The target was a bacterial thioesterase.

Target sequence: MRYLAKVHVRWDDLDAFGHINNAKYLTYAQEARSDFTWFSRQKAGKTPLLFDMVVARAEVDYIEPIYDGGMDVDCQIWITRIGNASFEMEYEIIHKGVIRARVKTTQVAVSVETKRSRPLSDEEREFLAEYLEESK

Starting minibinder sequence: SNRAMMEELFELLKDWLKQLGDEFKEPKQETIERYPNGEVVRFTQTVDEDGNVSHVLQVFDADGNLIDELEQ

Computed backbone of the complex, before any changes:
Amino acid sequence: MRYLAKVHVRWDDLDAFGHINNAKYLTYAQEARSDFTWFSRQKAGKTPLLFDMVVARAEVDYIEPIYDGGMDVDCQIWITRIGNASFEMEYEIIHKGVIRARVKTTQVAVSVETKRSRPLSDEEREFLAEYLEESK
Amino acid sequence: SNRAMMEELFELLKDWLKQLGDEFKEPKQETIERYPNGEVVRFTQTVDEDGNVSHVLQVFDADGNLIDELEQ
Repeated sequence: MRYLAKVHVRWDDLDAFGHINNAKYLTYAQEARSDFTWFSRQKAGKTPLLFDMVVARAEVDYIEPIYDGGMDVDCQIWITRIGNASFEMEYEIIHKGVIRARVKTTQVAVSVETKRSRPLSDEEREFLAEYLEESK
Repeated sequence: SNRAMMEELFELLKDWLKQLGDEFKEPKQETIERYPNGEVVRFTQTVDEDGNVSHVLQVFDADGNLIDELEQ
């Protein structure tokens, strides 16, 4: 399934010509990812899932500018690949029924103790699998 | 590509990577941005074995040719 997050587009994100600075789309994806992470915490109870992750790679396709500010946009999130210590997450930023940007991140689980990558936990894998929608 | 715009984008992408839990440094982190006109911007952060951090911003045209670069 896909997770739906609402992300606030700030008035100050608009440039002088009335459209959103492209660099802000990564910020919106970050906010949606944080919302998804907090949602996973609620399902896991006290121990949060999907914390201690590092984004190793982010890809953005800019499709259609956003011409508004001071409102919320929809960000759909799903998982496209689950590896041993990593996963890929895809995001669609949607405003007025139009996909404005598509984002993909590759995230690596890390251990606070060792400062190195760690395998995904069984709970993390089970949660991510609920949102898995493999490409093609 | 405007040099001042590239320098601003460089700092924004550096700050964005820093905010993503940068307590744990991967040896290589990157962003790839694809624009409707076919241009691609790649921003790469590399950490060597001595802990030195470097950043490279690269702009490619629609044909894949490198047309601009900023290093730190």

All structures and binding outcomes here came from computation, not measurement.

Phe24Val+Glu30Leu+Glu33Ile+Pro36Met was predicted to bind worse than the starting design. The original residues had covered much of the site: Phe24 lay against target Val110, Val112 and Lys115, Glu30 formed a salt bridge with target Arg57, and Glu33 and Pro36 met target Tyr62. The variant could not be placed reliably on the target, and no single substitution could be blamed.

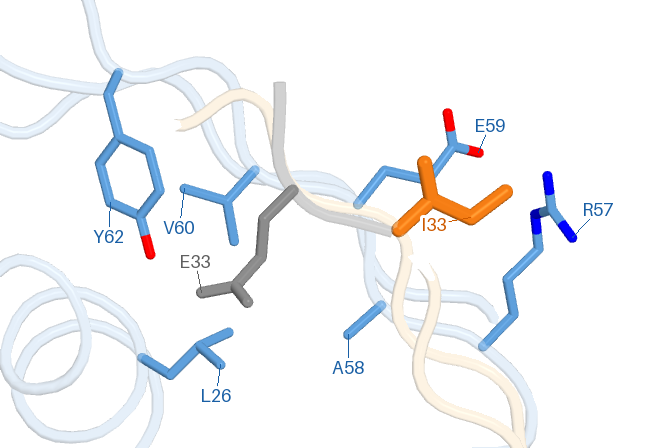
Glu33Ile overlaid on the earlier pose, with the old side chain gray, the new one orange and target residues, including Val60 and Tyr62, blue. These views use one predicted model apiece and draw its polar contacts as dashes; the description keeps to bonds found in a majority of the models.

Tyr35Val, in the binder's first strand, was predicted to impair binding severely. The tyrosine had rested against target Asn22 and Tyr62, whereas valine yielded no dependable model of the complex. A small branched side chain probably could not span the surface covered by the ring.

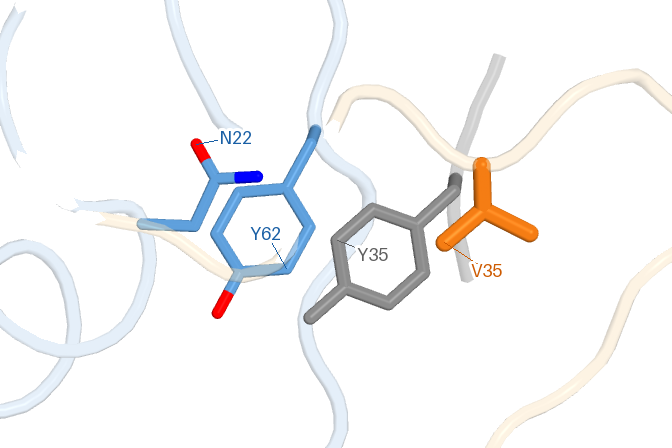
Tyr35Val overlaid on the earlier pose, beside target Asn22 and Tyr62.

Phe24Tyr was predicted to be neutral, so the starting design remained the running best. In this binder loop, tyrosine kept the contacts with target Val110 and Lys115 and exchanged target Val112 for Val54, while binder Trp16 gained contact with target Val55. Either aromatic ring seemed to suit this largely nonpolar patch.

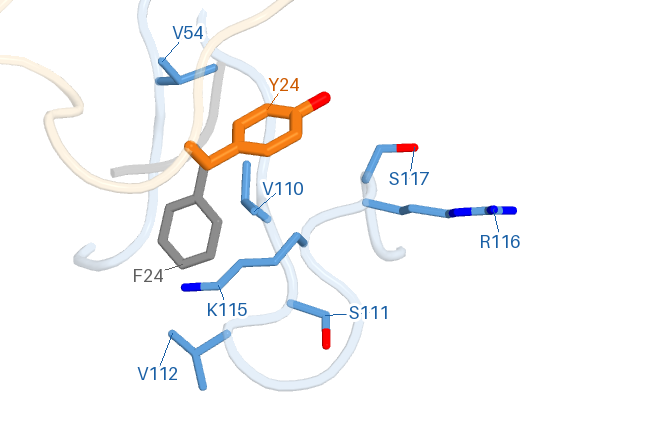
Phe24Tyr among target Val54, Val110, Val112 and Lys115.

Predicted binding was weaker with Glu30Asp. The glutamate, in the first strand, had paired its backbone with target Ala56 and Ala58 and its charge with target Arg57. Aspartate preserved the charge but left the binding orientation uncertain, perhaps because it is shorter and less suited to a β-strand.

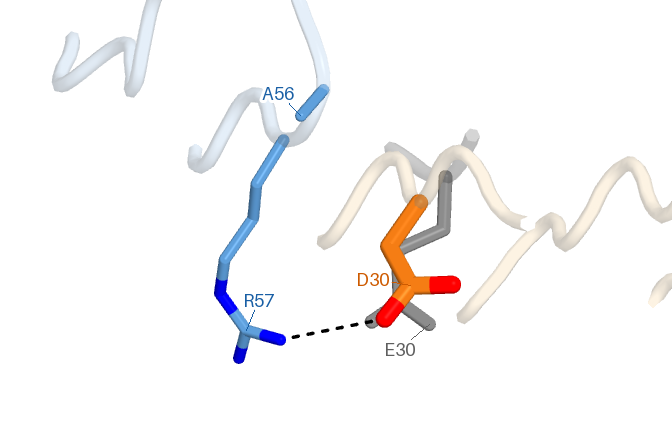
Glu30Asp beside target Ala56 and Arg57.

Leu20Gln was predicted to improve binding greatly and became the running best. Leucine, in the binder's first helix, had simply leaned on target Gln30 and Val55. Glutamine stayed against Val55, gained a backbone hydrogen bond to it, and formed hydrogen bonds with target Gln30 and Arg33. Nearby, binder Gln19 bonded to target Gln30 and binder Trp16 reached target Val55. The amide probably satisfied polar groups that leucine could only cover.

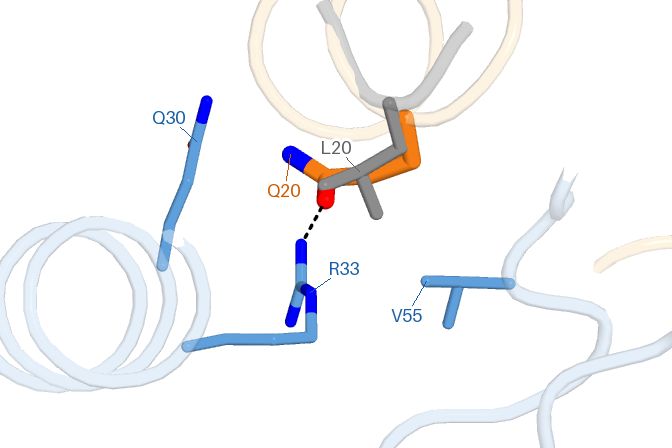
Leu20Gln with target Gln30, Arg33 and Val55.

The calculation strongly disfavored Ile32Tyr. This strand position kept its backbone bonds to target Ala58 and Val60 and its contact with target Glu59. The ring also reached target Arg57, and binder Thr31 met target Ala58. However, binder Glu30 no longer lay against Arg57, and binder Gln20 lost its backbone bond to target Val55. The bulky ring may have disturbed its neighbors, though these shifts hardly explained so large a penalty.

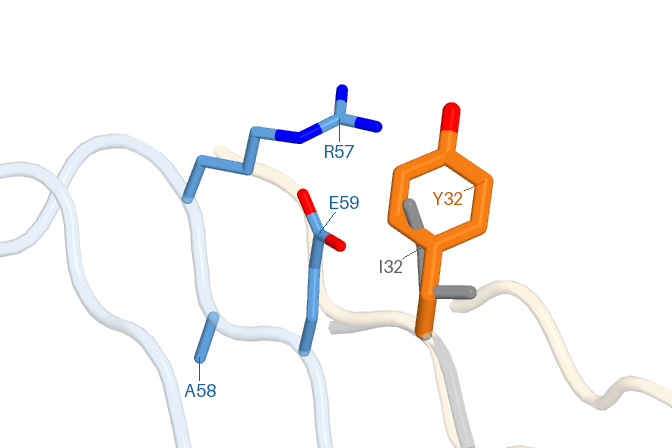
Ile32Tyr beside target Arg57, Ala58 and Glu59.

Gln20Met was predicted to be deleterious. Methionine touched target Gln30 and Val55 much as leucine had, but the position's hydrogen bonds disappeared, as did those from binder Trp16 and Gln19 to target Gln30. This suggested that the site rewarded polar chemistry as well as reach.

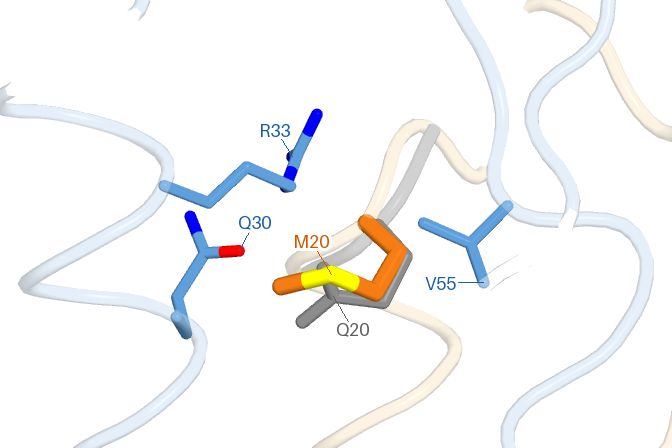
Gln20Met with target Gln30, Arg33 and Val55.

Predicted binding was stronger with Glu33Leu, which joined Leu20Gln in the running best. In the first strand, glutamate had touched and hydrogen-bonded to target Tyr62; leucine gave up that bond and nestled against both Val60 and Tyr62 of the target. Better hydrophobic coverage apparently outweighed this loss, along with those of the backbone bond from binder Gln20 to target Val55 and the packing of binder Glu30 against target Arg57.

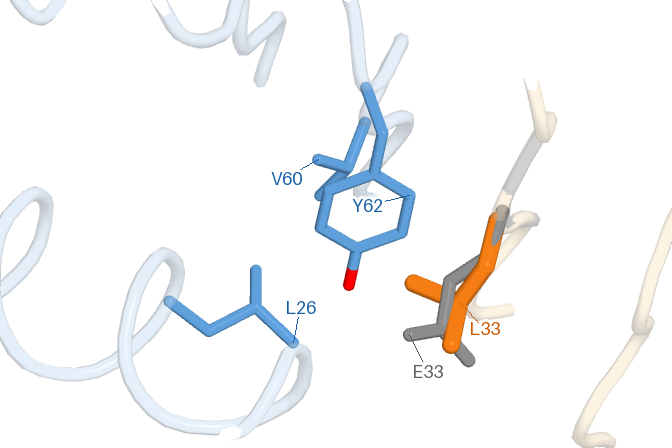
Glu33Leu near target Leu26, Val60 and Tyr62.

Arg34Val, at the next strand position, was predicted to impair binding. Valine preserved the backbone bonds to target Val60 and Tyr62 and still touched target Asp61, but could not replace arginine's salt bridges to target Glu59 and Asp61. Those attractions seemed to matter more than any repulsion from nearby target Arg57.

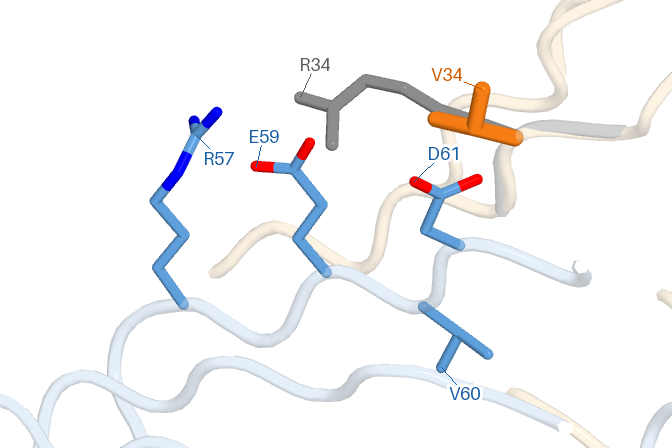
Arg34Val with target Arg57, Glu59, Val60 and Asp61.

The Leu33Ile variant was predicted to bind worse. Isoleucine held on to target Tyr62 but lost leucine's contact with target Val60. Because the two side chains are alike in size and hydrophobicity, shape was the likely cause: isoleucine branches closer to the backbone.

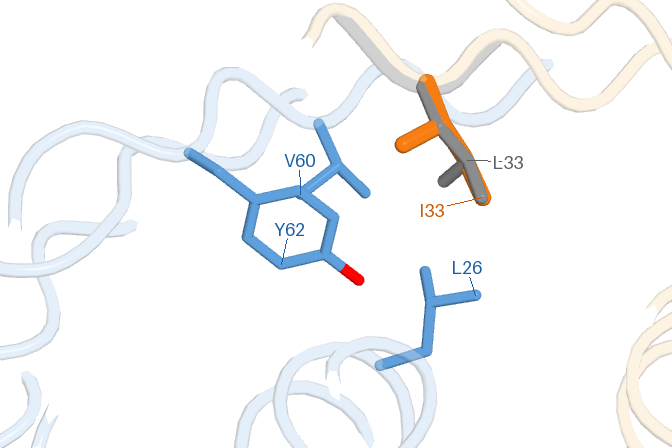
Leu33Ile near target Leu26, Val60 and Tyr62.

Leu17Phe, in the first helix, was disfavored by the calculation. Both side chains only grazed target Val55, and the one change elsewhere was a new contact between binder Thr31 and target Ala58. The contacts did not explain the result.

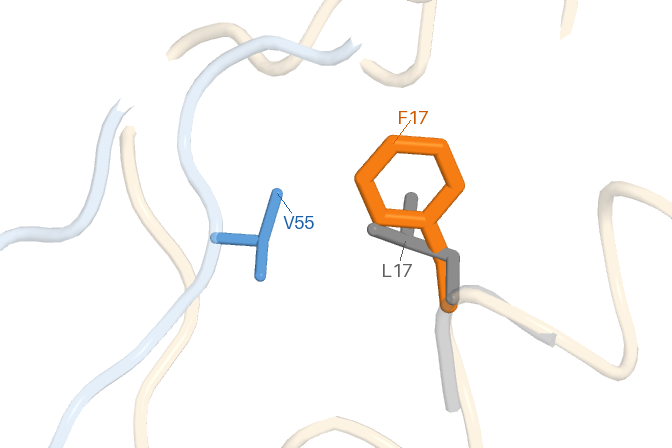
Leu17Phe near target Val55.

Leu12Gln was predicted to be beneficial and was carried forward. Before and after, this position in the first helix sat against target Ala23, so no new contact accounted for the gain. A polar side chain may have suited the surroundings better, but that remained conjecture.

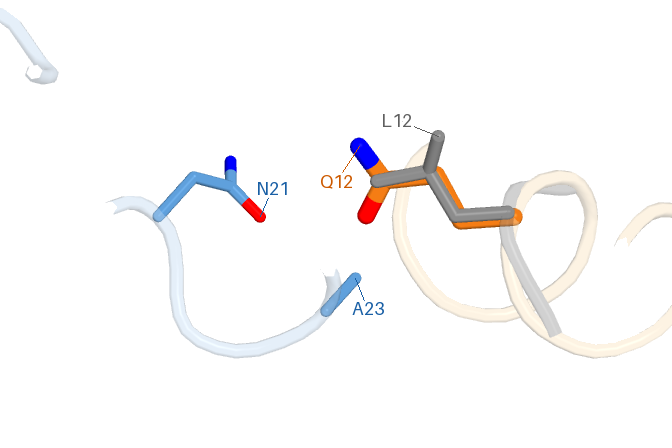
Leu12Gln beside target Asn21 and Ala23.

With Gln20Thr, predicted binding was weaker. Threonine still met target Val55 but lost the packing against target Gln30 and the hydrogen bonds to target Gln30 and Arg33. Taken with leucine and methionine, this implied that the position needed both a polar group and enough length to deliver it.

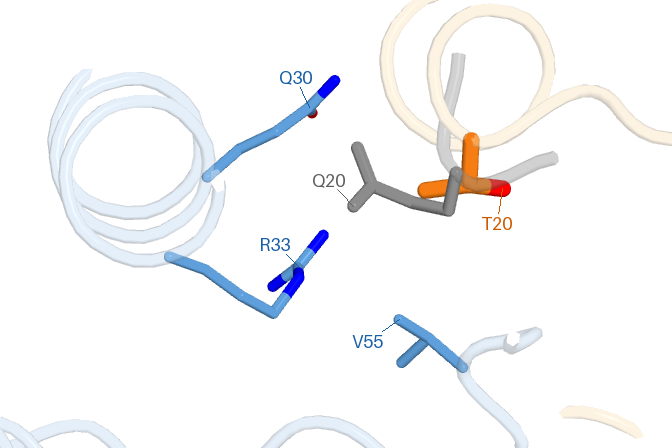
Gln20Thr with target Gln30, Arg33 and Val55.

Ile32Thr was predicted to impair binding. Backbone pairing with target Ala58 and Val60 survived, but the side chain no longer rested on target Glu59. Binder Arg34 also ceased to lie close to the like-charged target Arg57, which was evidently not enough to compensate. Isoleucine probably covered the nonpolar stem of Glu59 better than threonine did, without the bulk of tyrosine.

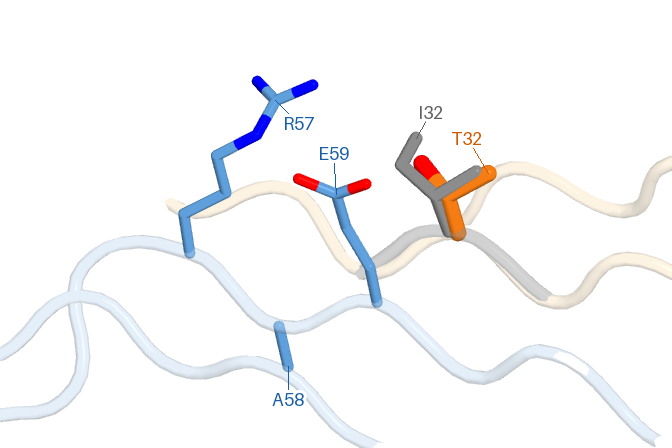
Ile32Thr beside target Arg57, Ala58 and Glu59.

The calculation disfavored Arg34Gly. Only the backbone bonds to target Val60 and Tyr62 remained at this position. The salt bridges and the packing against target Asp61 were gone, and binder Tyr35 lost touch with target Asn22. Besides removing the charge, glycine may have made the strand more flexible.

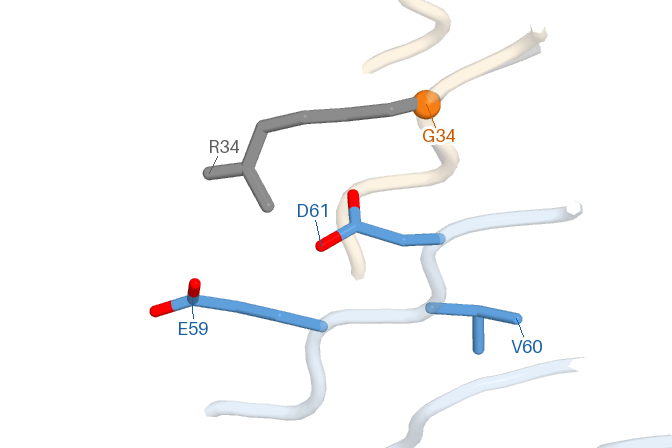
Arg34Gly with target Glu59, Val60 and Asp61.

Predicted binding was far weaker with Arg34Asp. Where arginine had paired with target Glu59 and Asp61, aspartate gave no trustworthy placement of the binder. Setting a negative charge beside those carboxylates presumably turned attraction into repulsion, consistent with a larger penalty than for uncharged valine or glycine.

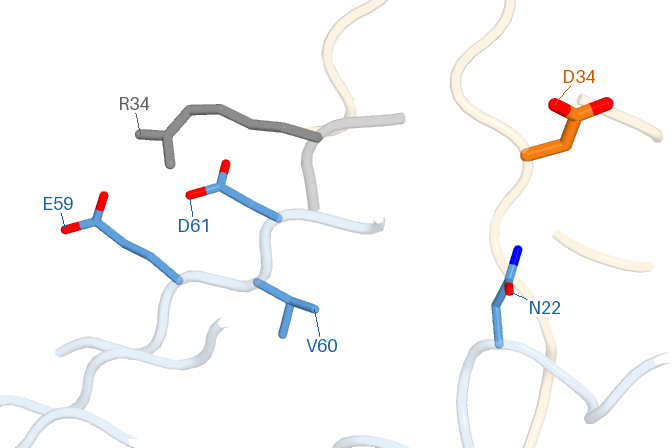
Arg34Asp overlaid on the earlier pose, near target Asn22, Glu59, Val60 and Asp61.

Gln12Thr+Trp16Lys+Gln20Ser+Phe24Ala was predicted to be deleterious. In the first helix, Thr12 only brushed target Ala23. Trp16 had lain against target Leu26 and Ala58 and bonded to the Leu26 backbone; lysine instead touched target Ala23 and Leu26 and bonded to target Thr27. Binder Ser20 and Ala24 made no lasting contact with the target, and binder Gln29 came away from target Ala56. The smaller side chains probably left too much of the site uncovered, although their separate effects could not be resolved.

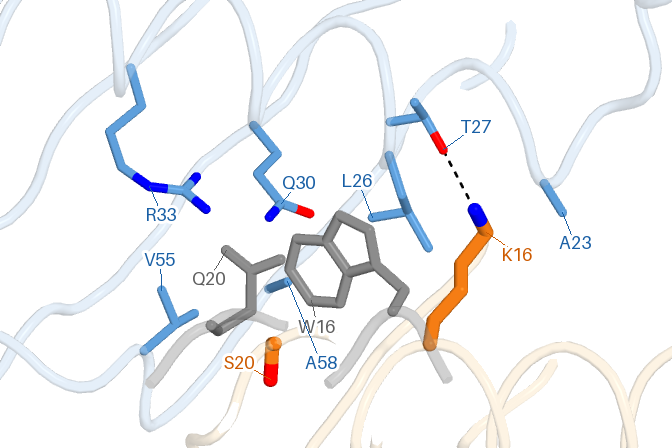
Trp16Lys+Gln20Ser with target Ala23, Leu26, Thr27, Gln30 and Arg33.

Glu26Leu+Thr31Ile+Val53Ile+Gln58Glu was predicted to bind better, and all four substitutions entered the running best. In the binder loop, Glu26 had touched target Ala56, whereas leucine reached target Val54 as well. Binder Phe24 shifted from target Val54 to Val112, and binder Trp16 gained target Val55. Position 31, in the first strand, still only skimmed target Leu26 and Ala58, and binder positions 53 and 58, in the third strand, had no persistent target contact in either form. A nonpolar side chain on a nonpolar patch made Glu26Leu a plausible contributor, but no variant isolated it.

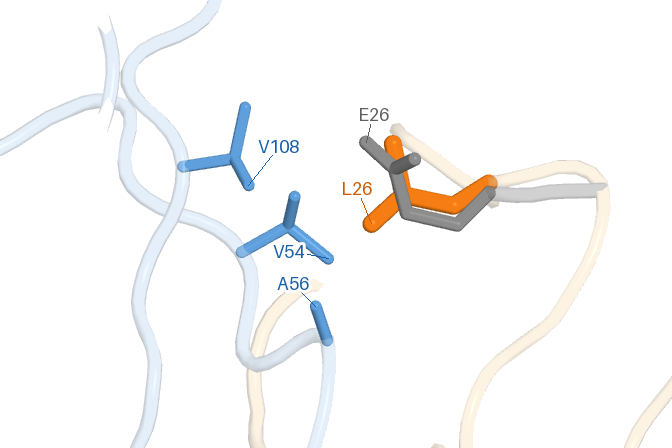
Glu26Leu near target Val54, Ala56 and Val108.

Glu30Tyr left predicted binding about the same and was not kept. The backbone bonds to target Ala56 and Ala58 persisted, while the salt bridge to target Arg57 gave way to packing against that residue. An aromatic ring can lie favorably along an arginine, which may have offset the lost charge pair.

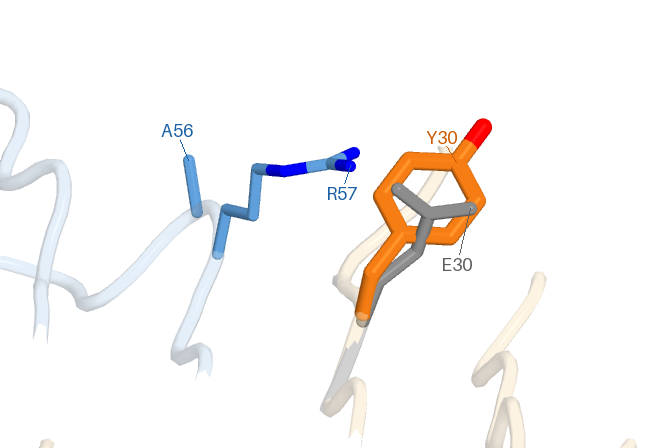
Glu30Tyr beside target Ala56 and Arg57.

The best design overall carried Leu12Gln+Leu20Gln+Glu26Leu+Thr31Ile+Glu33Leu+Val53Ile+Gln58Glu. It was predicted to bind far better than the starting design, and its interface was modelled with confidence.

Final sequence: SNRAMMEELFEQLKDWLKQQGDEFKLPKQEIILRYPNGEVVRFTQTVDEDGNISHVLEVFDADGNLIDELEQ

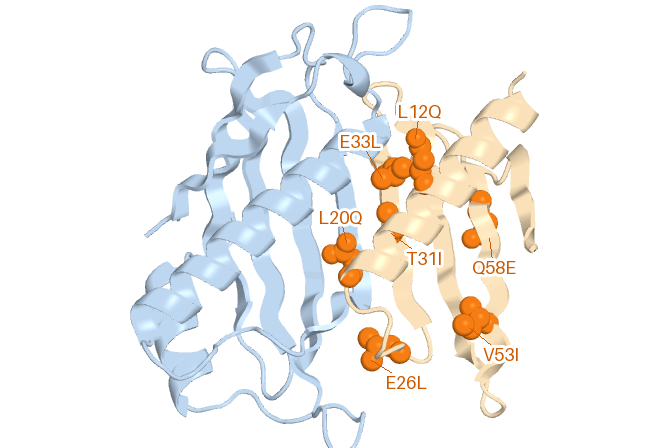
The whole final complex, with the target pale blue, the binder pale orange and side chains that differ from the start as orange spheres.

Taken together, the predictions favored a binder whose residues 30, 32 and 34 paired backbone to backbone with the target strand from Ala56 to Tyr62. Along that edge they favored arginine at 34 for target Glu59 and Asp61, leucine at 33 for target Val60 and Tyr62, a medium-sized hydrophobic isoleucine at 32, and the tyrosine ring at 35. Binder position 30 accepted glutamate or tyrosine, both long enough to engage target Arg57.

In the binder's helix, the clearest preference was for glutamine at 20, reaching target Gln30 and Arg33, and glutamine was also preferred to leucine at 12. In the loop, either phenylalanine or tyrosine served at 24. Tryptophan at 16 and leucine at 26 covered nonpolar target surface, though they were tested only alongside other substitutions.

The calculation most strongly disfavored a negative charge at binder position 34, a bulky ring at 32 and a small valine at 35. It also argued against uncharged valine or glycine at 34, short or nonpolar side chains at 20, threonine at 32 and phenylalanine at 17, and even against the conservative choices of aspartate at 30 and isoleucine at 33.